# A minibinder against a PI-PLC X domain protein

## The starting design

The starting design is a 63-residue minibinder with four strands and two helices, set against PI-PLC X domain-containing protein 3-like from Eurosta solidaginis. All structures and outcomes here come from computed predictions of the interface, and no affinity has been measured.

Target sequence: MGNRVQWMTSLPNLLHSVPIINLAIPGSHDSMTYGIKSGAEPAPDAENPTKWLNFCFPWFVRRWAKTQSASVLEQLRLGIRYFDLRLCQKNNKFFFAHGLFAMEIFEPLTELKQYLLSNKGEVCILDFQQFYDMNVSHHMKLHSDLLQLFGPLLYSKYDGTLNEFTLNRCRALGRQILLIYRRCPLFLPNEFK

Starting binder: MRWDVEVVLEGDLAFVFVQNEDGDSVAVRSSIEGAERYSPELREAVERMRREGKKSLSFTVDD

Backbone model:
């Protein structure tokens, strides 16, 4: 693969107006996204990496075993753009729950932000799927911290629907992150999906 | 860069497969109505497929 750092930027023009949720996107933890109905749910999932893998990104399939141990930056360089994030809390700090519990989330997420700022045609889906040992106060803090980190890059409810979430629209609005938060307490703002 | 595109219609769905000469490839799963709305190239392909009674059509784009 020539330049997988910017593979979304390099897609043919006919795909830049297709909703990103309708693209099969390489994901972390052996996941692949494709097709999301009507903004309700993310693409079906990593646990059944299907015939799509041999069609989508054959170079990715040969390297897939390495993505589980790779840093976020290495995963981005390999072409990963969908991240299944599962978090736990300890002492008001947030940690990845999959793999090693010792890694606090904000250093890798800051590296992801810097990668996107350096590659403005690229877009990531951050899917916060599970939260362990977190109460309402922890969710409020995480929400505030994520907004502080990613706010200007977030494709939010104010920017449009998921069917309008395209590479063209993201580039026009300066958005690069779709953040899905699968625990929506009453306090959660419209910036998350 | 040259991309090979194949459009496949199944029921109310359109599947679009694109592949370049370096072997990079992406797939799309969309409603047929969506595919026609999202891209002039896909709209033209679907219209031709309806006219000719085809469930699969291949073409190239160079961009």
């Amino acid at each position: 693969m020539g330049n997988r750092v910017q593979w979304m930027t390099s897609l043919p023009n006919l795909l830049h107006s297709v909703p990103i949720i309708n693209l099969a996107i390489p994901g972390s933890h052996d996941s692949m996204t494709y097709g999301i109905k009507s903004g309700a749910e993310p693409a079906p999932d990593a646990e059944n990496p299907t015939k799509w893998l041999n069609f989508c990104f054959p170079w990715f399939v040969r390297r897939w075993a390495k993505t589980q141990s790779a840093s976020v930056l290495e995963q981005l360089r390999l072409g990963i753009r969908y991240f299944d994030l599962r978090l736990c809390q300890k002492n008001n700090k947030f940690f990845f729950a999959h793999g090693l519990f010792a890694m606090e989330i904000f250093e890798p997420l800051t590296e992801l932000k810097q990668y996107l700022l350096s590659n403005k045609g690229e877009v990531c889906i951050l899917d916060f799927q599970q939260f362990y040992d977190m109460n309402v106060s922890h969710h409020m803090k995480l929400h505030s911290d994520l907004l502080q980190l990613f706010g200007p890059l977030l494709y939010s409810k104010y920017d449009g629907t998921l069917n309008e979430f395209t590479l063209n629209r993201c580039r026009a609005l300066g958005r690069q992150i779709l953040l899905i938060y699968r625990r929506c307490p009453l306090f959660l703002p419209n910036e998350f999906k | 860069m040259r991309w090979d595109v194949e459009v496949v219609l199944e029921g109310d769905l359109a599947f679009v497969f694109v592949q370049n000469e370096d072997g990079d490839s992406v797939a799309v799963r969309s409603s047929i109505e969506g595919a026609e709305r999202y891209s002039p190239e896909l709209r033209e392909a679907v219209e031709r497929m309806r006219r000719e009674g085809k469930k699969s059509l291949s073409f190239t784009v160079d961009d």

The binder's third strand lies along the target, with Ala27 and Arg29 making main-chain hydrogen bonds to target Ala24 and Asn22. On one side, binder Phe15 and Phe17 meet target Trp52, and Phe17 also reaches Phe55. On the other, binder Trp3, Val18, Val26, Leu42 and Val61 cover a nonpolar stretch that includes target Trp7, Leu11, Pro12, Leu14 and Leu15. Binder Tyr38 rests against target Val18 and Pro19, while the terminal Asp63 hydrogen bonds to target Asn13.

## Target Leu14 and the polar rim

Trial 1 changes binder serine 39 to alanine, which is predicted to improve binding. The serine, in a loop, only grazes target Leu14 and Ser17, whereas the alanine settles against Leu14. Nearby, binder Val28 gains contact with target Val18, and binder Glu41 eases away from Leu14. A methyl group probably suits the leucine surface better than a hydroxyl that is costly to strip of water. Ala39 is carried forward.

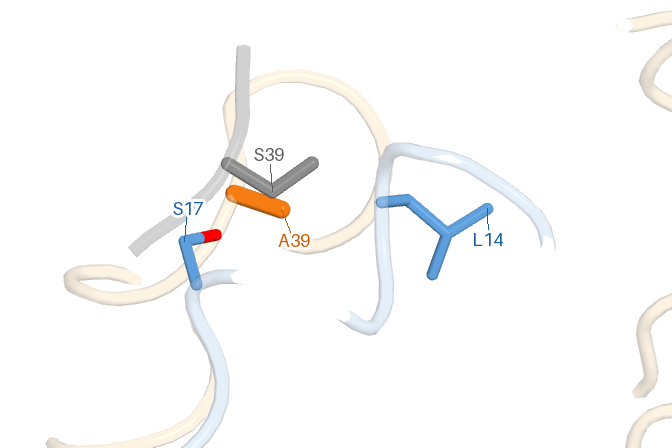
Serine 39 to alanine beside target Leu14 and Ser17, with the old side chain gray, the new one orange and target residues blue. Each close-up shows one of several predicted models, with close polar atoms joined by dashes; the text follows the consensus of the predictions, so the two can differ.

In trial 2, glutamate 10 to glutamine leaves predicted binding about the same. The glutamate, on strand 1, forms a salt bridge with target Lys51, while the glutamine merely brushes target Asn48. That ion pair seems to be worth little, as is common where water competes for the charges. Glu10 stays.

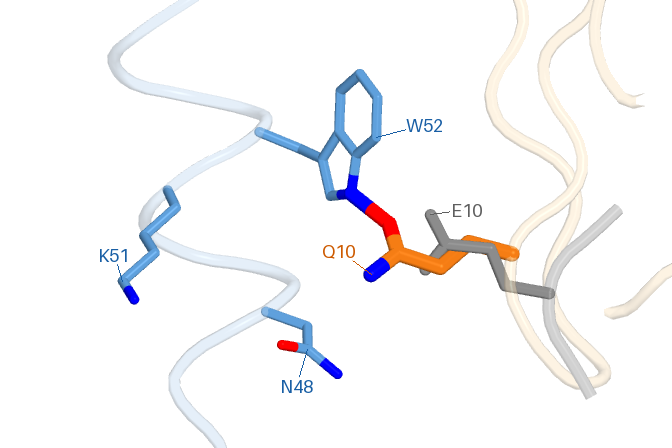
Glutamate 10 to glutamine, with target Asn48, Lys51 and Trp52.

Trial 3 combines serine 31 to asparagine with glutamate 41 to aspartate, and the pair is expected to reduce affinity. On strand 3, a main-chain hydrogen bond from Ser31 to target Glu41 gives way to a contact between Asn31 and target Pro42. The binder's own residue 41, in helix 2, only skims target Leu14 in either form. Binder Phe17 gains target Lys51, but Tyr38 loses its main-chain bond to target Ser17. The lost hydrogen bonds may explain the decline, though neither replacement can be singled out, and both are dropped.

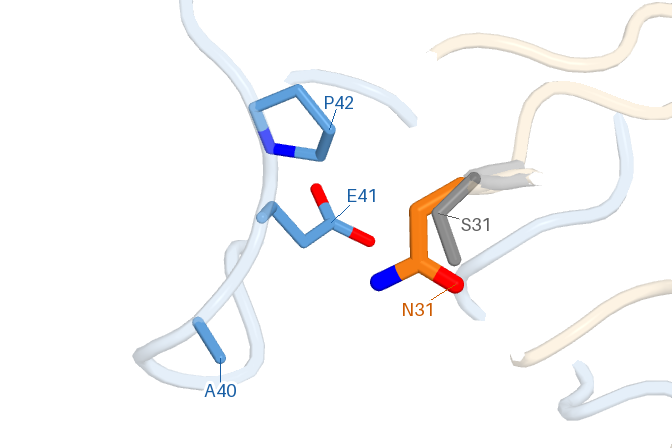
Serine 31 to asparagine, with target Ala40, Glu41 and Pro42.

## The nonpolar face and its borders

Binding is predicted to be impaired in trial 4, by valine 26 to isoleucine together with aspartate 63 to leucine. In the best design so far, Val26 touches target Trp7, Leu11, Leu15 and Phe57; isoleucine keeps Trp7 and Leu11 but trades the others for Leu23. Leu63 remains against target Pro12 but cannot make the aspartate's side-chain hydrogen bonds to target Asn13. Target Phe55 also exchanges binder Ala27 for Gln19. Either the altered fit on strand 3 or the lost polar anchor could be responsible, and neither replacement is kept.

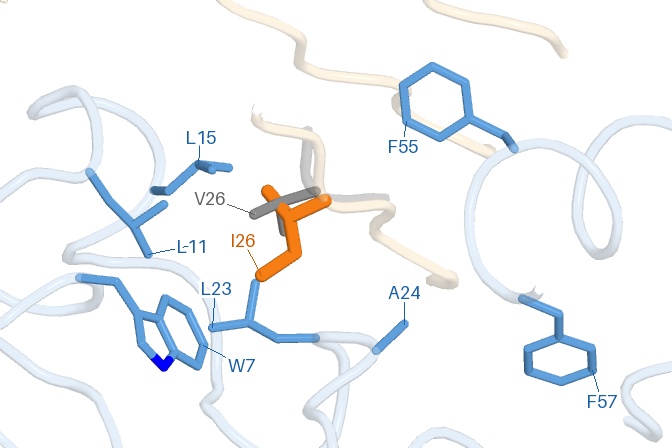
Valine 26 to isoleucine, with target Trp7, Leu11, Leu15, Leu23, Ala24, Phe55 and Phe57.

Trial 5, valine 5 to phenylalanine, makes no appreciable difference to expected affinity. From strand 1 the valine hardly reaches target Leu14, while the ring spreads over Pro12, Leu14 and Leu15. Binder Glu41 regains Leu14 too, but binder Val18, Val26 and Val61 lose Pro12, Leu15 and Leu14, respectively. The ring appears to take over surface that its neighbors already cover, so Val5 remains.

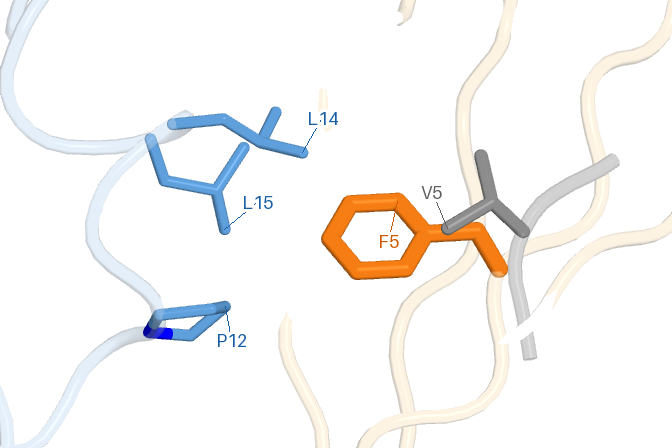
Valine 5 to phenylalanine, with target Pro12, Leu14 and Leu15.

Trial 6 replaces phenylalanine 15 with isoleucine and tyrosine 38 with leucine, and is predicted to impair binding severely. Ile15, on strand 2, still meets target Trp52, and Leu38, in helix 1, still meets target Val18 and Pro19. Gone, however, are the tyrosine's hydrogen bond to target Glu41 and its main-chain bond to target Ser17. Binder Trp3 picks up target Ser10, but binder Val26, Ala27 and Ala39 lose target Leu15, Phe55 and Leu14. Such scattered losses suggest that the whole binder sits less well without these rings. The blame cannot be divided, and both aromatics are retained.

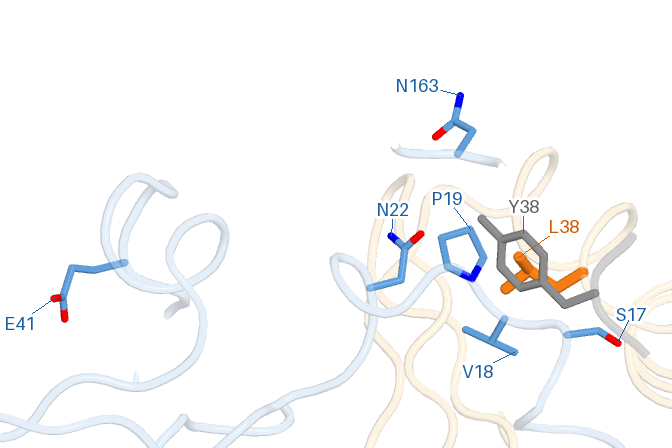
Tyrosine 38 to leucine, with target Ser17, Val18, Pro19, Asn22, Glu41 and Asn163.

## Helix 2 and the sheet

With glutamate 44 to arginine and aspartate 62 to glutamate, trial 7 is expected to leave affinity essentially unchanged. Neither position, in helix 2 and strand 4 respectively, holds a lasting contact with the target before or after, which probably explains why even a charge reversal passes unnoticed. The pair is not adopted.

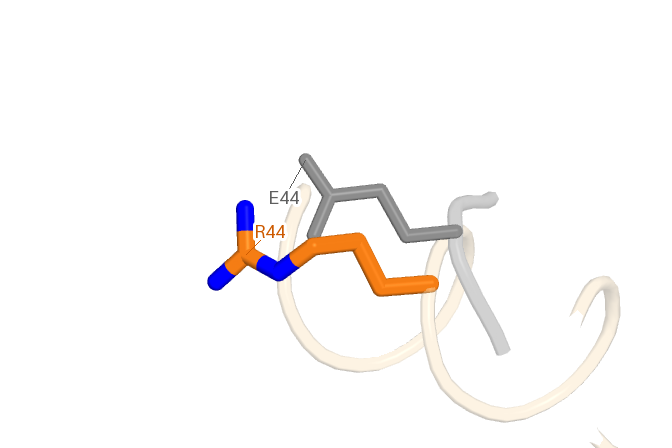
Glutamate 44 to arginine, with no target residue near enough to draw.

In trial 8, binder valine 18 to phenylalanine is expected to reduce affinity sharply. The valine, on strand 2, fits against target Pro12 and Leu15, and the ring adds Leu14. Binder Phe17 and Glu41 gain target Lys51 and Leu14, but binder Trp3 loses target Leu11 and Val26 loses Leu15. The likely reading is that a large ring crowds a site already filled and pushes its neighbors off the target. Val18 is kept.

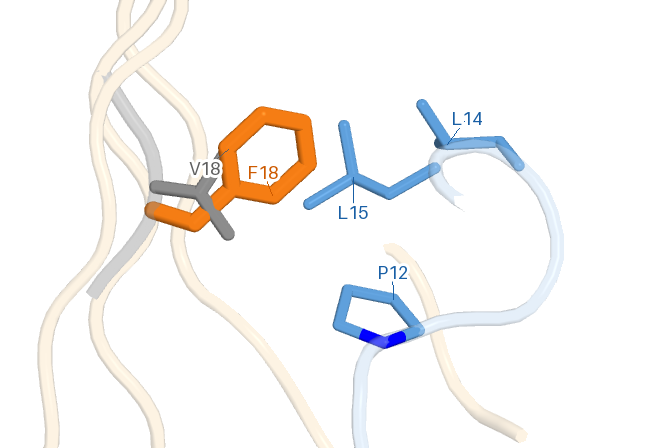
Valine 18 to phenylalanine, with target Pro12, Leu14 and Leu15.

Trial 9 pairs valine 26 to histidine with glutamate 44 to arginine, and together they are predicted to improve binding. Histidine keeps target Trp7 and Leu11 while giving up Leu15 and Phe57. Binder Val28 now reaches Leu15, and binder Glu41 returns to Leu14. Arg44 stays clear of the target, as in trial 7, which points toward the histidine, although no trial tests it alone. A flat, partly polar ring may sit well beside the tryptophan, but the contacts do not clearly explain the gain. Both replacements join the best design so far.

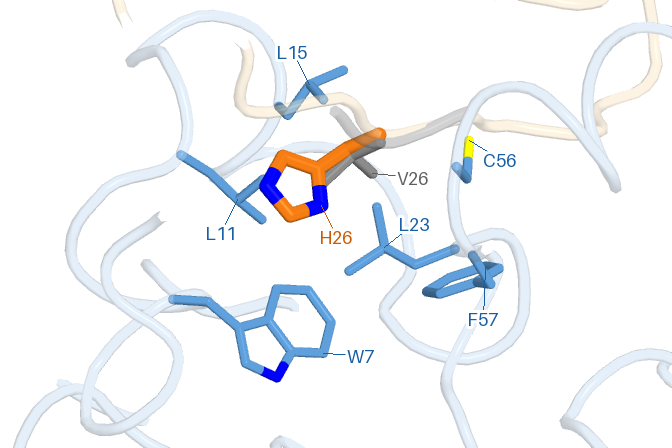
Valine 26 to histidine, with target Trp7, Leu11, Leu15, Leu23, Cys56 and Phe57.

## Around target Trp52 and the periphery

Predicted binding holds level in trial 10, which changes leucine 13 to isoleucine and phenylalanine 15 to tyrosine, both on strand 2. Residue 13 has no persistent partner in either form. Tyr15 preserves the contact with target Trp52 and adds a hydrogen bond to target Glu47, which may do little more than replace one with water. Neither replacement is taken up.

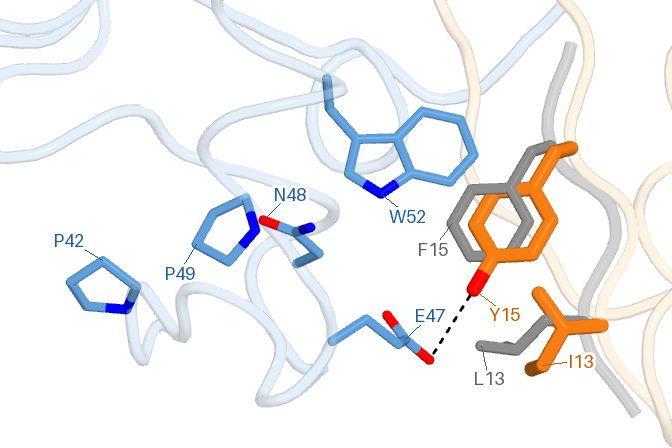
Phenylalanine 15 to tyrosine and leucine 13 to isoleucine, with target Pro42, Glu47, Asn48, Pro49 and Trp52.

Trial 11 makes phenylalanine 15 to tyrosine alone, with no real change in expected affinity. The ring again lies against target Trp52, this time without the bond to Glu47. Either aromatic seems to serve, and Phe15 stays.

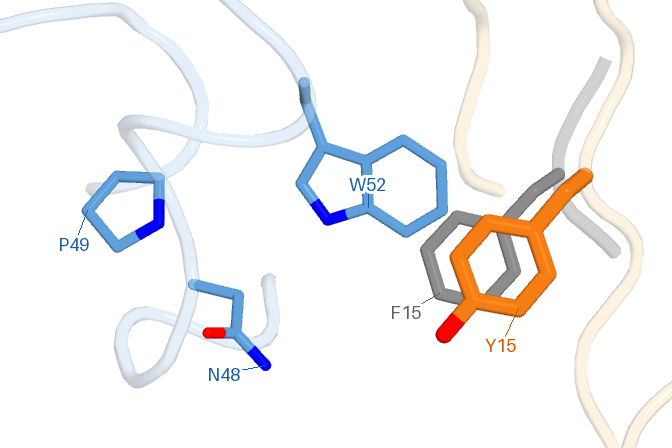
Phenylalanine 15 to tyrosine, with target Asn48, Pro49 and Trp52.

Aspartate 4 to threonine, in trial 12, is predicted to be neutral for binding. Neither side chain engages the target from this spot on strand 1. The adjacent binder Val5 moves against target Leu14, to no evident benefit, and Asp4 is retained.

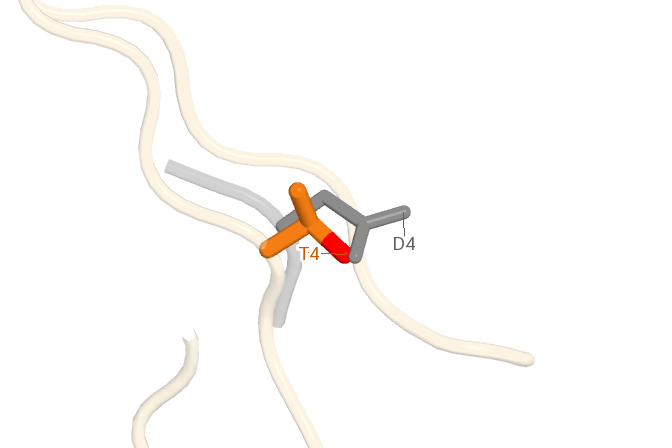
Aspartate 4 to threonine, with no target residue within drawing range.

Trial 13 turns glutamine 19 to threonine, and expected affinity is much as before. Neither residue keeps a regular contact with the target from strand 2. Binder Phe17 gains target Lys51, but that contact also appeared in trials 3 and 8 and seems a poor guide to outcome. Gln19 remains.

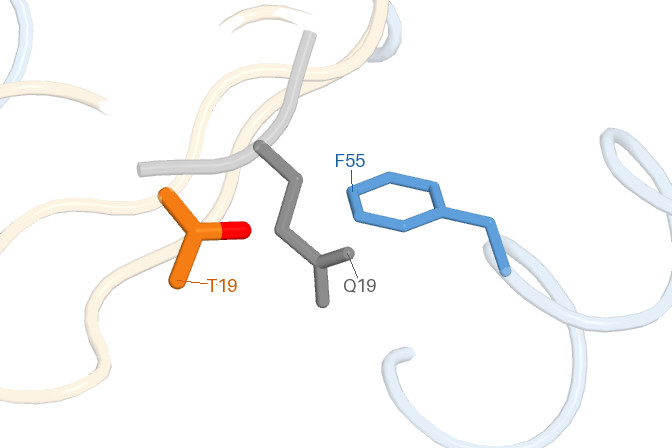
Glutamine 19 to threonine, near target Phe55.

In trial 14, leucine 13 to isoleucine alone has little effect on predicted binding. Unlike the leucine, the isoleucine touches target Pro42, and binder Tyr38 gains a hydrogen bond to target Glu41. The Pro42 contact was absent in trial 10, so it is probably marginal. The replacement is set aside.

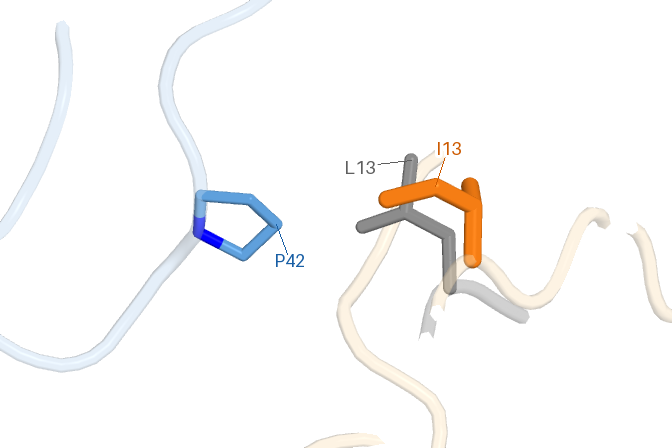
Leucine 13 to isoleucine, beside target Pro42.

Trial 15 changes leucine 9 to phenylalanine and alanine 35 to valine, and is predicted neither to improve nor to impair binding. These positions, on strand 1 and helix 1, make no sustained target contact before or after, so the added bulk presumably has nothing on the target to cover. Neither is carried forward.

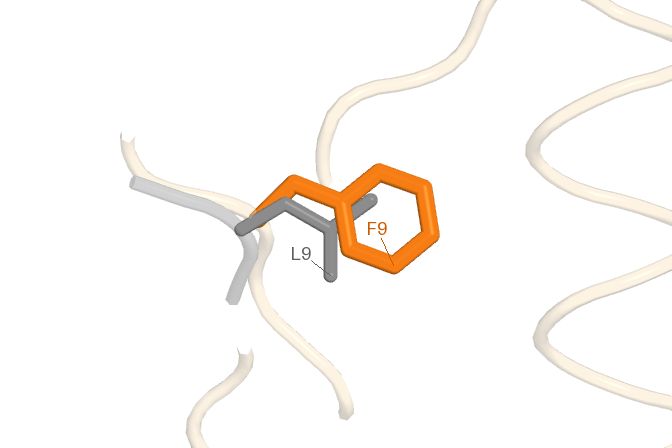
Leucine 9 to phenylalanine, with no target residue close enough to show.

## The resulting complex

The best design overall comes from trial 9 and carries serine 39 to alanine, valine 26 to histidine and glutamate 44 to arginine. It is predicted to bind far better than the start, and its interface is modelled with confidence.

Final binder: MRWDVEVVLEGDLAFVFVQNEDGDSHAVRSSIEGAERYAPELRRAVERMRREGKKSLSFTVDD

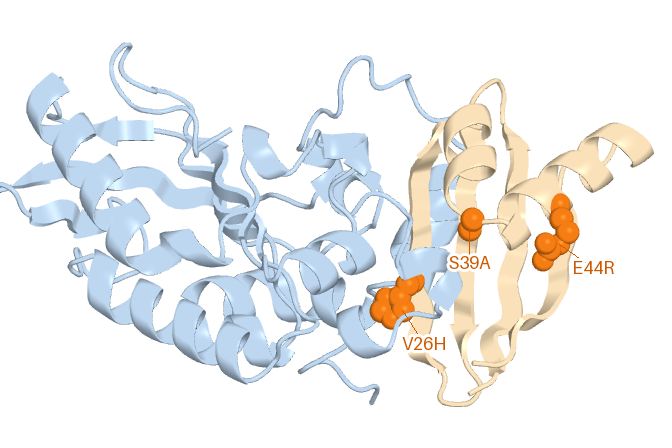
The whole final complex, with the target pale blue, the binder pale orange and the side chains that differ from the start as orange spheres.

## What this target wants

The predictions favor a binder whose third strand bonds through the main chain at positions 27 and 29 to target Ala24 and Asn22, with closely fitted side chains on either side. The patch formed by target Leu11, Pro12, Leu14 and Leu15 is served by binder Trp3, Val28, Leu42 and Val61, with a compact valine at 18 and alanine in preference to serine at 39. Histidine at 26, against target Trp7 and Leu11, is favored at least in company with Arg44.

Target Trp52 and Phe55 are met by aromatic rings: phenylalanine or tyrosine at binder position 15 and phenylalanine at 17. Binder Tyr38, Ser31 and Asp63 are best retained, since designs that replace them lose hydrogen bonds and predicted affinity, though each was changed only alongside another residue.

The main things to avoid are a bulky ring at binder position 18 and the joint loss of the rings at 15 and 38. Extra bulk at 5 and the tested replacements at peripheral positions 4, 9, 10, 13, 19, 35 and 62 offer no predicted gain.